Client: The target is Ribonuclease P protein subunit p14 isoform X2, from Scomber; the sequence may be one domain of it.
Target: MKSDNKKDEPAVFKRVVSKNASPYNYMKVSLVLEDESTRLTAIELKQFIITGLKSLYGEVGAALSFDLLKYDEDTLTAFLRVSSRGLVKLWSSLTLLGFYQNQACAFRVLQVSPFLLALTGNSRDLQLD
Starting binder, a 68-residue minibinder and the first template: DEEYEEIEILAKKLIEKIIDILPEKYYEFYKSKEFEERLKSNAKEAVKNGISAKEFMKAIYEELKNLQ

Predicted starting complex, target first:
Amino acid sequence: MKSDNKKDEPAVFKRVVSKNASPYNYMKVSLVLEDESTRLTAIELKQFIITGLKSLYGEVGAALSFDLLKYDEDTLTAFLRVSSRGLVKLWSSLTLLGFYQNQACAFRVLQVSPFLLALTGNSRDLQLD
Amino acid sequence: DEEYEEIEILAKKLIEKIIDILPEKYYEFYKSKEFEERLKSNAKEAVKNGISAKEFMKAIYEELKNLQ
């Protein structure tokens, strides 16, 4: 039975069950800061996620690749797009990040999906380019 | 839920492993209750997305190892 696998491999391991075929996953995250008045621009948020762990370990860290699709500066809520291969790395980095400009912080991963529309119960939250 | 209770146990084990590979200056942060709660919260979301608690905790540890 090869209909579920569009590849033409004849081997026994050919039976591939596709569980997440999307090249991308989408993450809805919020940043919680100790000082609730602190705000980040979209540029500052992206730089924090990319470089924040570097300051923790003192080395050039592994590159993170993701797109910031939407960001609400008032709620510090962001929608990120990441390759499915990079999802766990980004998720792990967000979990490990704990300081922004010497104040404590936390990323909360609110929802993850291979489908962007699944991240919102409200279509007006999806304003993409 | 049994996986959520497993998350509690695994989070504590992961924090001990993290401490083993990081400089002492980071111990206060990663041993904090705040970090433990964040770790558990993100793990619960990962479980909802089909990533077992064990897979999630392993991935975090491996990410730290790869940064060294």
The structures and binding effects discussed here are all computed, plausible perhaps, but not measured. I would appreciate it if you could let me know whether the Ile60→Tyr plus Leu67→Phe substitution, in helix 4 and the loop after it, tends to improve or spoil binding to the target.

Consultant: It is predicted to spoil it, badly, so the template stays. Ile60 lies against the target's Ser92, Thr95 and Leu96, and Leu67 against its Leu53 and Tyr57. With both replaced, the model no longer settles on a reliable bound arrangement, so no new contacts can be read. The larger aromatic side chains may simply not fit, though the pair can't be separated.

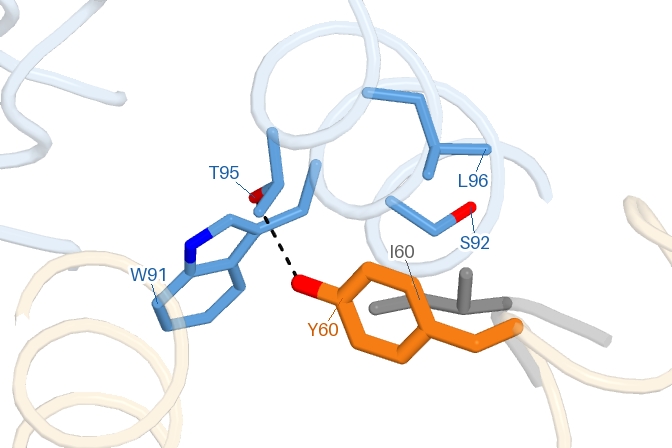
Close-up of Ile60→Tyr, with the old side chain gray, the new one orange and the target's Trp91, Ser92, Thr95 and Leu96 blue. The close-ups each come from a single predicted structure, whose polar contacts are dashed; the discussion ignores those that don't recur across predictions.

Client: Would you keep the Ile18→Gly, Phe29→Tyr variant or drop it? The positions are in helices 1 and 2.

Consultant: Drop it; predicted binding suffers plainly. Ile18 only grazes the target's Leu96, and Gly18 has no steady contact. Tyr29 still covers the target's Gly98 and Phe99, as Phe29 does, and adds a hydrogen bond to the backbone of Cys105. Elsewhere, though, binder Arg38 loses its bond to the backbone of Leu97 and comes close to the target's Arg108. Repulsion between those like charges may be part of the cost.

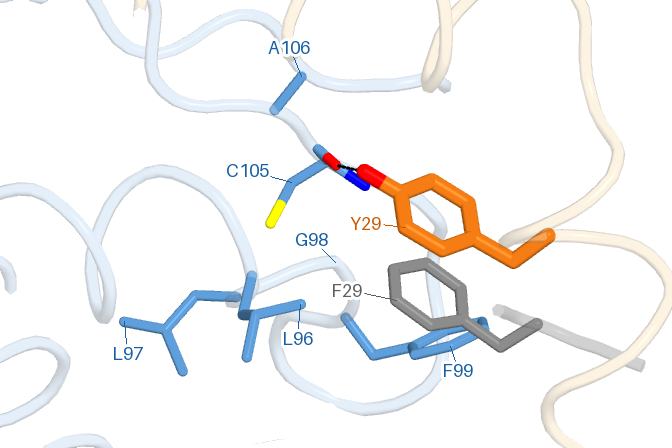
Close-up of Phe29→Tyr beside the target's Leu96, Leu97, Gly98, Phe99, Cys105 and Ala106.

Client: Could you possibly give me your verdict on Phe29→Leu with Leu64→Ile, in helices 2 and 4: a help, a hindrance, or neither for binding the target?

Consultant: Neither, really, by the prediction, and the template is unchanged. Leu29 keeps Phe29's contacts with the target's Gly98 and Phe99. Ile64 keeps Leu64's hold on Leu96 but gives up Tyr57, which binder Glu63 now touches instead. Both substitutions swap one hydrophobic side chain for another, which probably explains the small effect.

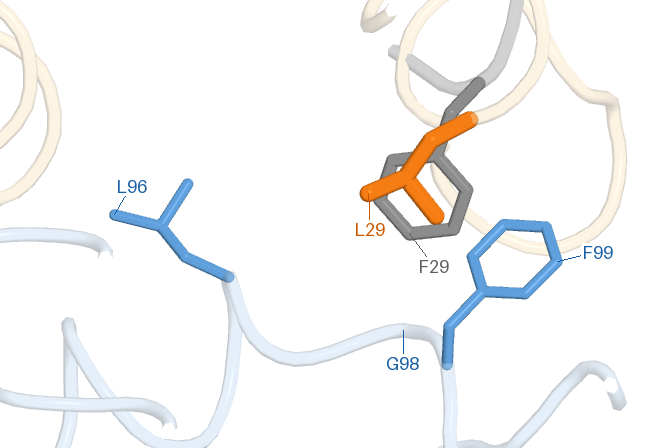
Close-up of Phe29→Leu beside the target's Leu96, Gly98 and Phe99.

Client: Does the Phe56→Thr plus Glu63→Trp substitution, both in helix 4, tend to improve or spoil binding?

Consultant: It is expected to spoil it, by a wide margin, so the template stands. Phe56 rests on the target's Trp91, while Glu63 lies along Lys89 and Ser92. The variant yields no dependable bound model, so what Thr56 and Trp63 would touch is unknown. Thr is smaller and more polar than Phe, so it probably offers Trp91 a poorer surface; the share due to Trp63 can't be told.

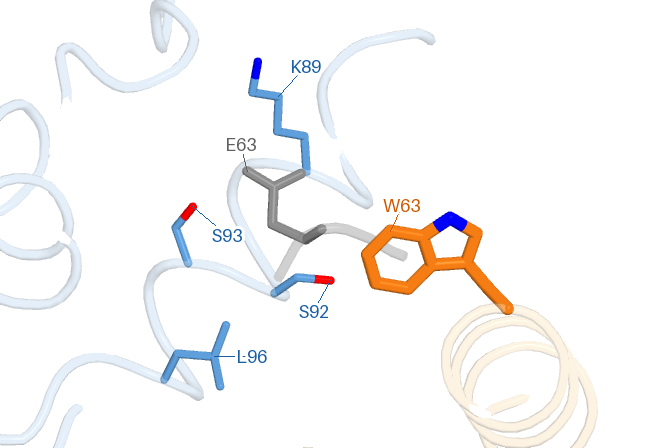
Close-up of Glu63→Trp, laid onto the earlier design's pose, beside the target's Lys89, Ser92, Ser93 and Leu96.

Client: Would you keep the Asn42→His, Glu63→Ile variant or drop it? One position is in helix 3, the other in helix 4.

Consultant: Keep it; predicted binding improves greatly, and this becomes the template. Asn42 hydrogen-bonds to the target's Thr95 and to the backbone of Phe107 and Val109, and touches Val109. His42 keeps the bonds to Thr95 and Phe107, loses the one to Val109's backbone, and now packs against Trp91, Thr95 and Val109. Glu63 touches Lys89 and Ser92; Ile63 instead meets Leu56, Tyr57, Ser92 and Leu96. Both new side chains probably suit this largely hydrophobic surface better, but their shares can't be split.

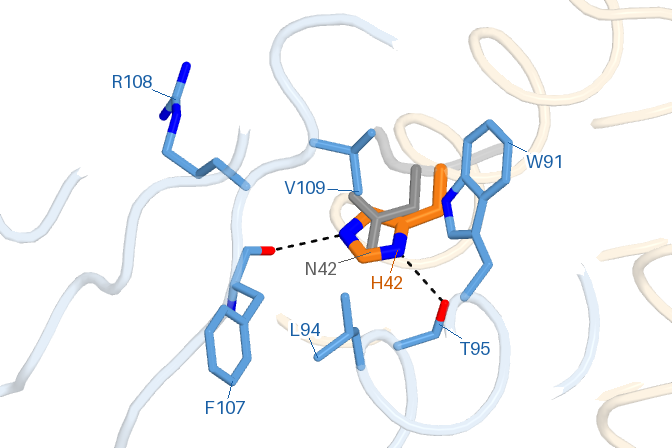
Close-up of Asn42→His beside the target's Trp91, Leu94, Thr95, Phe107, Arg108 and Val109.

Client: On this new template, could you give me your verdict on Ala46→Gly with Ile60→Pro, in helices 3 and 4: a help, a hindrance, or neither?

Consultant: A hindrance, and a large one as modelled; the template remains. Ala46 sits against the target's Trp91, and Ile60 against Ser92, Thr95 and Leu96. No trustworthy bound pose emerges for the variant, so those contacts can't be followed. Proline tends to disrupt a helix, which is a likely problem at position 60, although Gly46 may contribute.

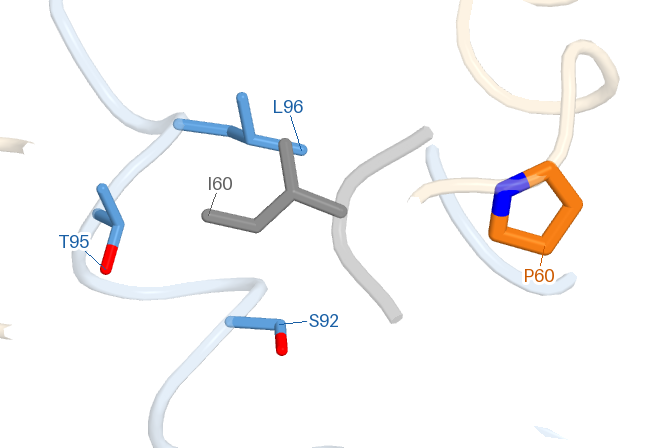
Close-up of Ile60→Pro, laid onto the earlier design's pose, beside the target's Ser92, Thr95 and Leu96.

Client: Does the Arg38→Tyr plus Phe56→Tyr substitution, in helices 3 and 4, tend to improve or spoil binding?

Consultant: It is predicted to spoil it severely, and the template is kept. Arg38 hydrogen-bonds to the backbone of the target's Thr95, Leu97 and Cys105; Tyr38 bonds only to that of Thr95 and Phe107, though it still covers Thr95 and Ala106. Tyr56 keeps Trp91 and gains Ser92 and Thr95, including a hydrogen bond to Thr95. Meanwhile binder Phe29 loses Gly98 and Phe99, and Tyr30 no longer packs on Leu96. Fewer hydrogen bonds from position 38 may matter, but Tyr56 isn't cleared.

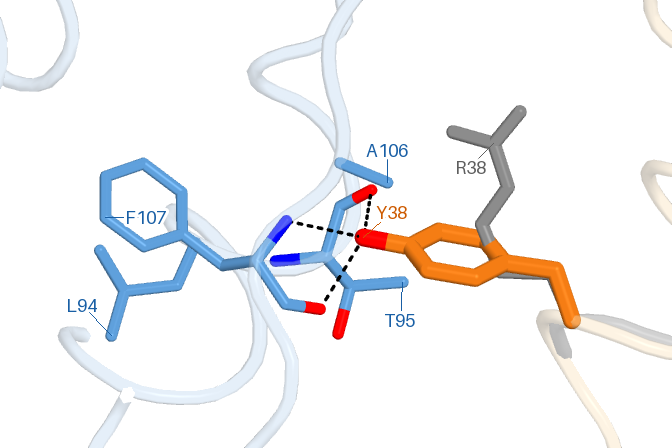
Close-up of Arg38→Tyr, with the old binder laid onto the new pose, beside the target's Leu94, Thr95, Ala106 and Phe107.

Client: Would you keep the Glu34→Asp, Ile63→Leu variant or drop it? These are in helices 3 and 4.

Consultant: Drop it; predicted binding is plainly worse. Glu34 has no steady contact, and Asp34 only brushes the target's Ala106 and Arg108. Leu63 retains Tyr57, Ser92 and Leu96 but loses Ile63's contact with Leu56. Leu and Ile are equal in size but branch differently, so shape may be the issue at 63.

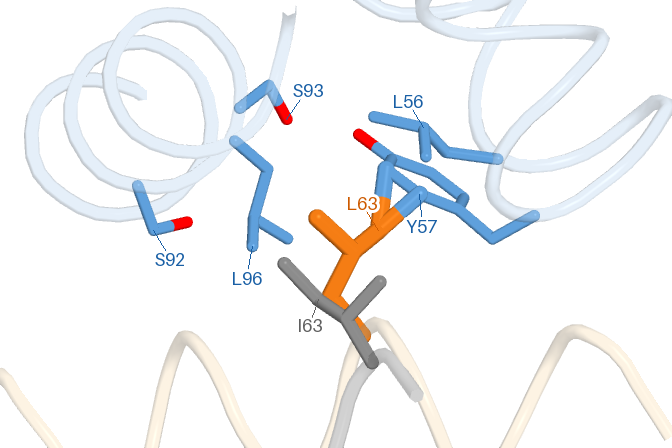
Close-up of Ile63→Leu beside the target's Leu56, Tyr57, Ser92, Ser93 and Leu96.

Client: Your verdict on Arg38→Gln with Phe56→Tyr: a help, a hindrance, or neither?

Consultant: A hindrance, again a large one by prediction, so the template holds. Gln38 bonds only to the backbone of the target's Thr95, where Arg38 also reaches Leu97 and Cys105, and it touches Ala106 but no longer packs on Thr95. Tyr56 stays on Trp91 and adds a hydrogen bond to Thr95. The shorter, uncharged Gln probably can't replace Arg's reach, though Tyr56 is present here too.

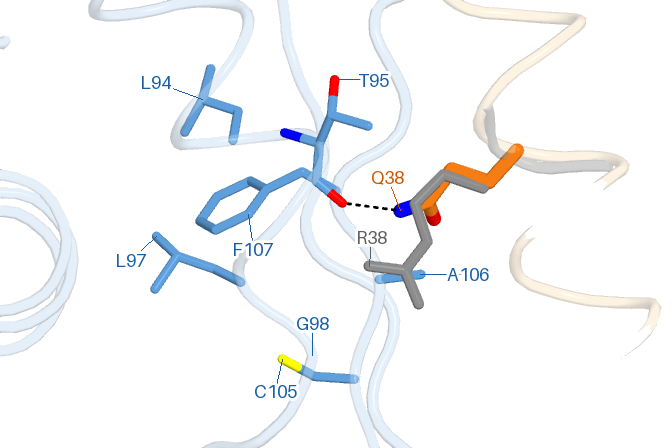
Close-up of Arg38→Gln beside the target's Leu94, Thr95, Leu97, Gly98, Cys105, Ala106 and Phe107.

Client: Does the Leu10→Thr plus His42→Asn substitution, in helices 1 and 3, tend to improve or spoil binding?

Consultant: It is expected to spoil it, heavily; His42 stays in the template. Position 10 has no steady target contact with either residue. Asn42 bonds to the target's Thr95 and to the backbone of Phe107 and Val109, and its own backbone bonds to Trp91. It still touches Val109, but His42's packing on Trp91 and Thr95 is gone. That points to the aromatic ring of His as the valuable part, without proving it, since Leu10 changed as well.

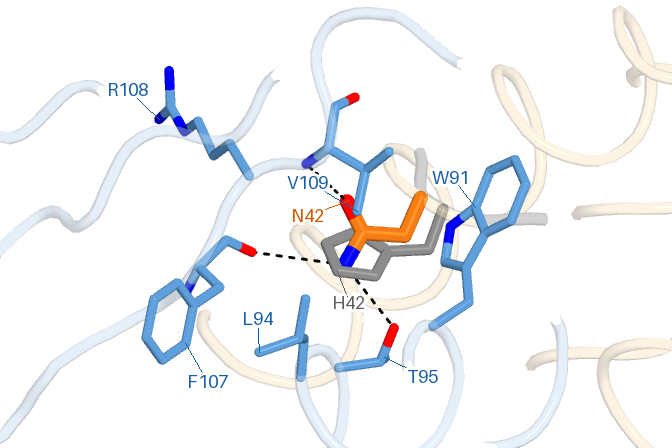
Close-up of His42→Asn beside the target's Trp91, Leu94, Thr95, Phe107, Arg108 and Val109.

Client: Would you keep the Phe35→Leu, Ala59→Gly variant or drop it? They lie in helices 3 and 4.

Consultant: Drop it; computed binding suffers greatly. Phe35 packs against the target's Leu96, and Ala59 skims Val88 and Ser92. The variant's bound position is too uncertain to read any replacement contacts. Leu is smaller than Phe and may cover Leu96 less well, but flexible Gly59 could also be to blame.

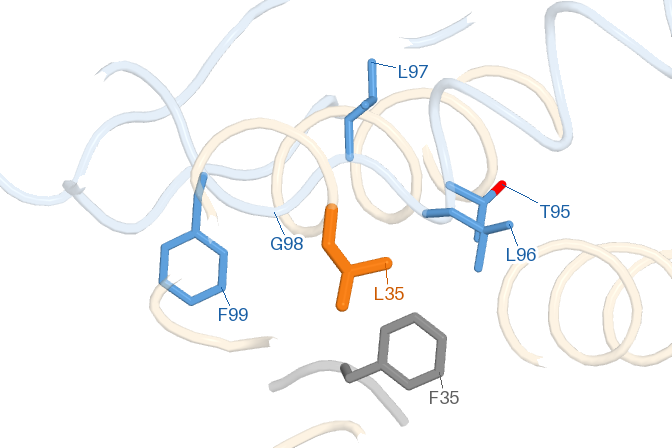
Close-up of Phe35→Leu, laid onto the earlier design's pose, beside the target's Thr95, Leu96, Leu97, Gly98 and Phe99.

Client: Your verdict on Phe35→Leu with Ile51→Val, the latter in a loop: a help, a hindrance, or neither?

Consultant: A hindrance, and a large one in the prediction; the template is unchanged. Leu35 merely grazes the target's Leu96, where Phe35 packs firmly. Ile51 covers Val88 and Trp91, while Val51 only skims Leu87 and Val88. Both new side chains are smaller, which probably leaves the surface less well filled.

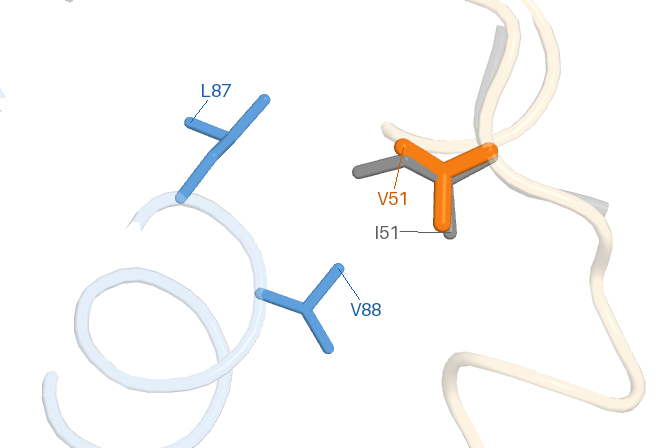
Close-up of Ile51→Val, with the old binder laid onto the new pose, beside the target's Leu87 and Val88.

Client: Does the Glu45→Ile plus Ile51→Met substitution, in helix 3 and the following loop, tend to improve or spoil binding?

Consultant: It is predicted to spoil it by a wide margin, so neither is adopted. Ile45 keeps Glu45's contact with the target's Trp91 and adds Leu110. Met51, however, only brushes Val88 and loses Trp91. Binder His42 also leaves Trp91, though it gains a bond to the backbone of Val109. The weaker cover over Trp91 is a plausible reason.

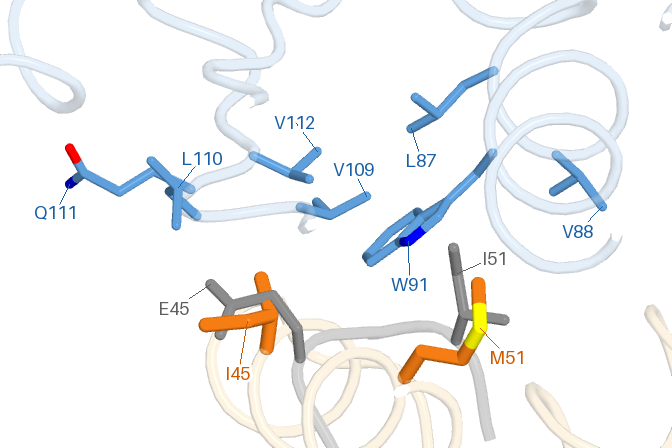
Close-up of Glu45→Ile and Ile51→Met beside the target's Leu87, Val88, Trp91, Val109, Leu110, Gln111 and Val112.

Client: Would you keep the Phe35→Trp, Arg38→Trp variant or drop it? Both are in helix 3.

Consultant: Drop it; binding is expected to suffer greatly. Phe35 packs on the target's Leu96, and Arg38 bonds to the backbone of Thr95, Leu97 and Cys105 while covering Thr95 and Ala106. With two Trp residues, the model finds no convincing way to dock. Their bulk may be too much here, but neither can be singled out.

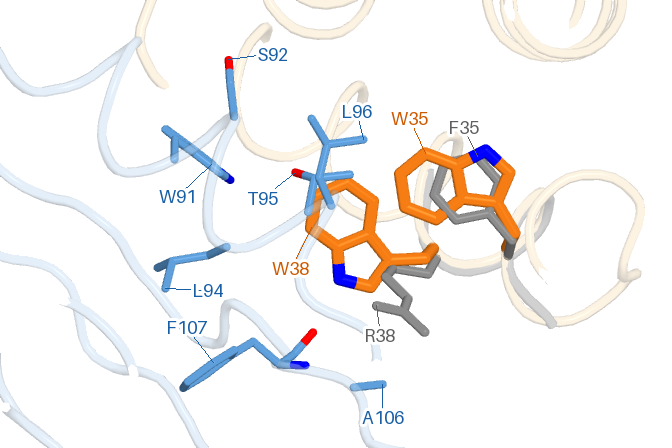
Close-up of Phe35→Trp and Arg38→Trp, laid onto the earlier design's pose, beside the target's Trp91, Ser92, Leu94, Thr95, Leu96, Ala106 and Phe107.

Client: Your verdict on Asp1→Ser with Glu3→Ile, at the start of the chain and in helix 1: a help, a hindrance, or neither?

Consultant: A help, plainly so by prediction, and this becomes the template. Yet neither position has a steady target contact before or after, and binder Leu67 even loses its contact with the target's Leu56. The contacts don't explain the gain.

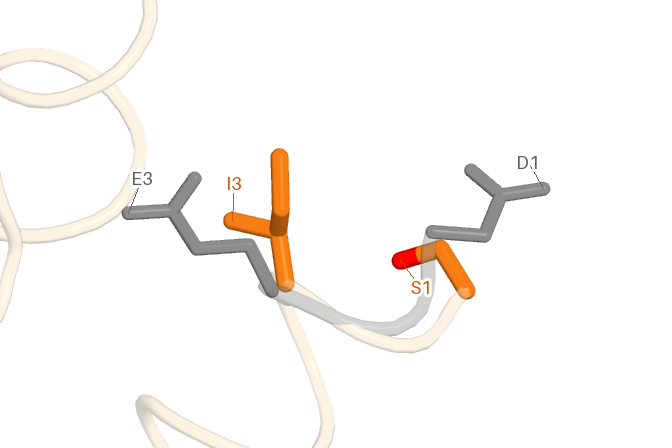
Close-up of Asp1→Ser and Glu3→Ile, with no target residue close enough to be drawn.

Client: On that template, does the Tyr30→Ile plus Ala59→Asn substitution, in helices 2 and 4, tend to improve or spoil binding?

Consultant: It is predicted to spoil it, severely, and the template stays. Tyr30 packs on the target's Leu96 and hydrogen-bonds to its backbone; Ile30 has no steady contact. Asn59 gains hydrogen bonds to Tyr57 and Ser92 and packs on Val88, where Ala59 barely reached. The likelier cost is at 30, since Ile's side chain cannot hydrogen-bond, but the two were changed together.

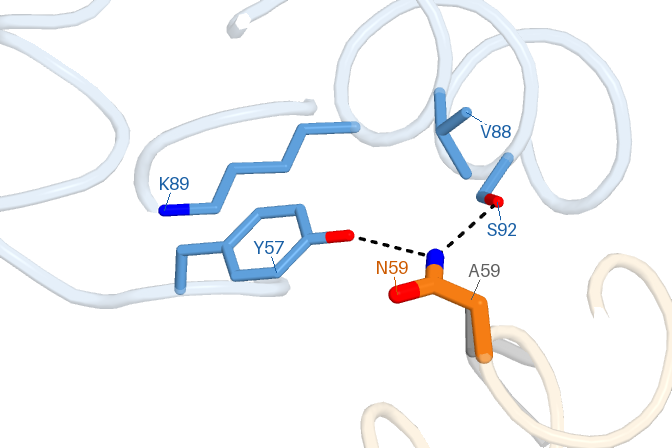
Close-up of Ala59→Asn beside the target's Tyr57, Val88, Lys89 and Ser92.

Client: Which design comes out best overall, and what does this target want from a binder?

Consultant: The best is the template carrying Asp1→Ser, Glu3→Ile, Asn42→His and Glu63→Ile, predicted to bind far better than the starting design.
Final binder: SEIYEEIEILAKKLIEKIIDILPEKYYEFYKSKEFEERLKSHAKEAVKNGISAKEFMKAIYEILKNLQ

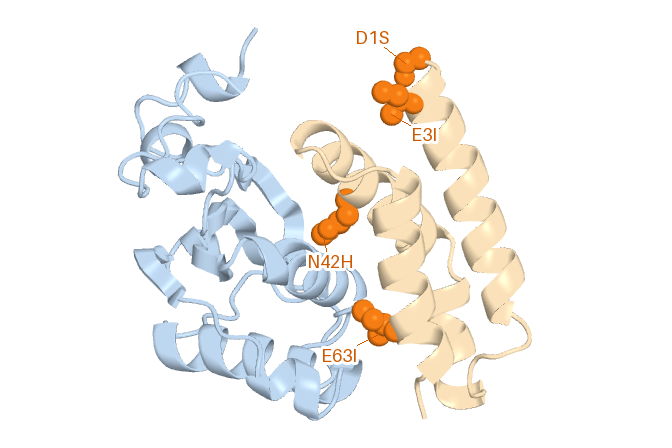
The whole final complex, with the target pale blue, the binder pale orange and the side chains that differ from the start as orange spheres.

Consultant: The predictions favor a hydrophobic face that also makes a few well-placed hydrogen bonds. Around the target's Trp91, they favor His at 42, Phe at 56 and Ile at 51, with Ala46 alongside. Around Leu96, they favor Phe at 35, Tyr at 30 and Ile at 60 and 63. Arg at 38 suits the exposed backbone of Leu97 and Cys105. Position 29 needs a hydrophobic side chain over Gly98 and Phe99, where Leu seems to serve about as well as Phe.

What to avoid, on the same evidence, is Tyr or Pro at 60, Trp at 35 or 38, smaller side chains at 35 and 51, and trading Arg38 for Tyr or Gln. An added hydrogen bond is no guarantee: Tyr29, Tyr56 and Asn59 each gain one in variants that fare worse. Since every variant pairs two substitutions, these remain leanings about single positions, not proof.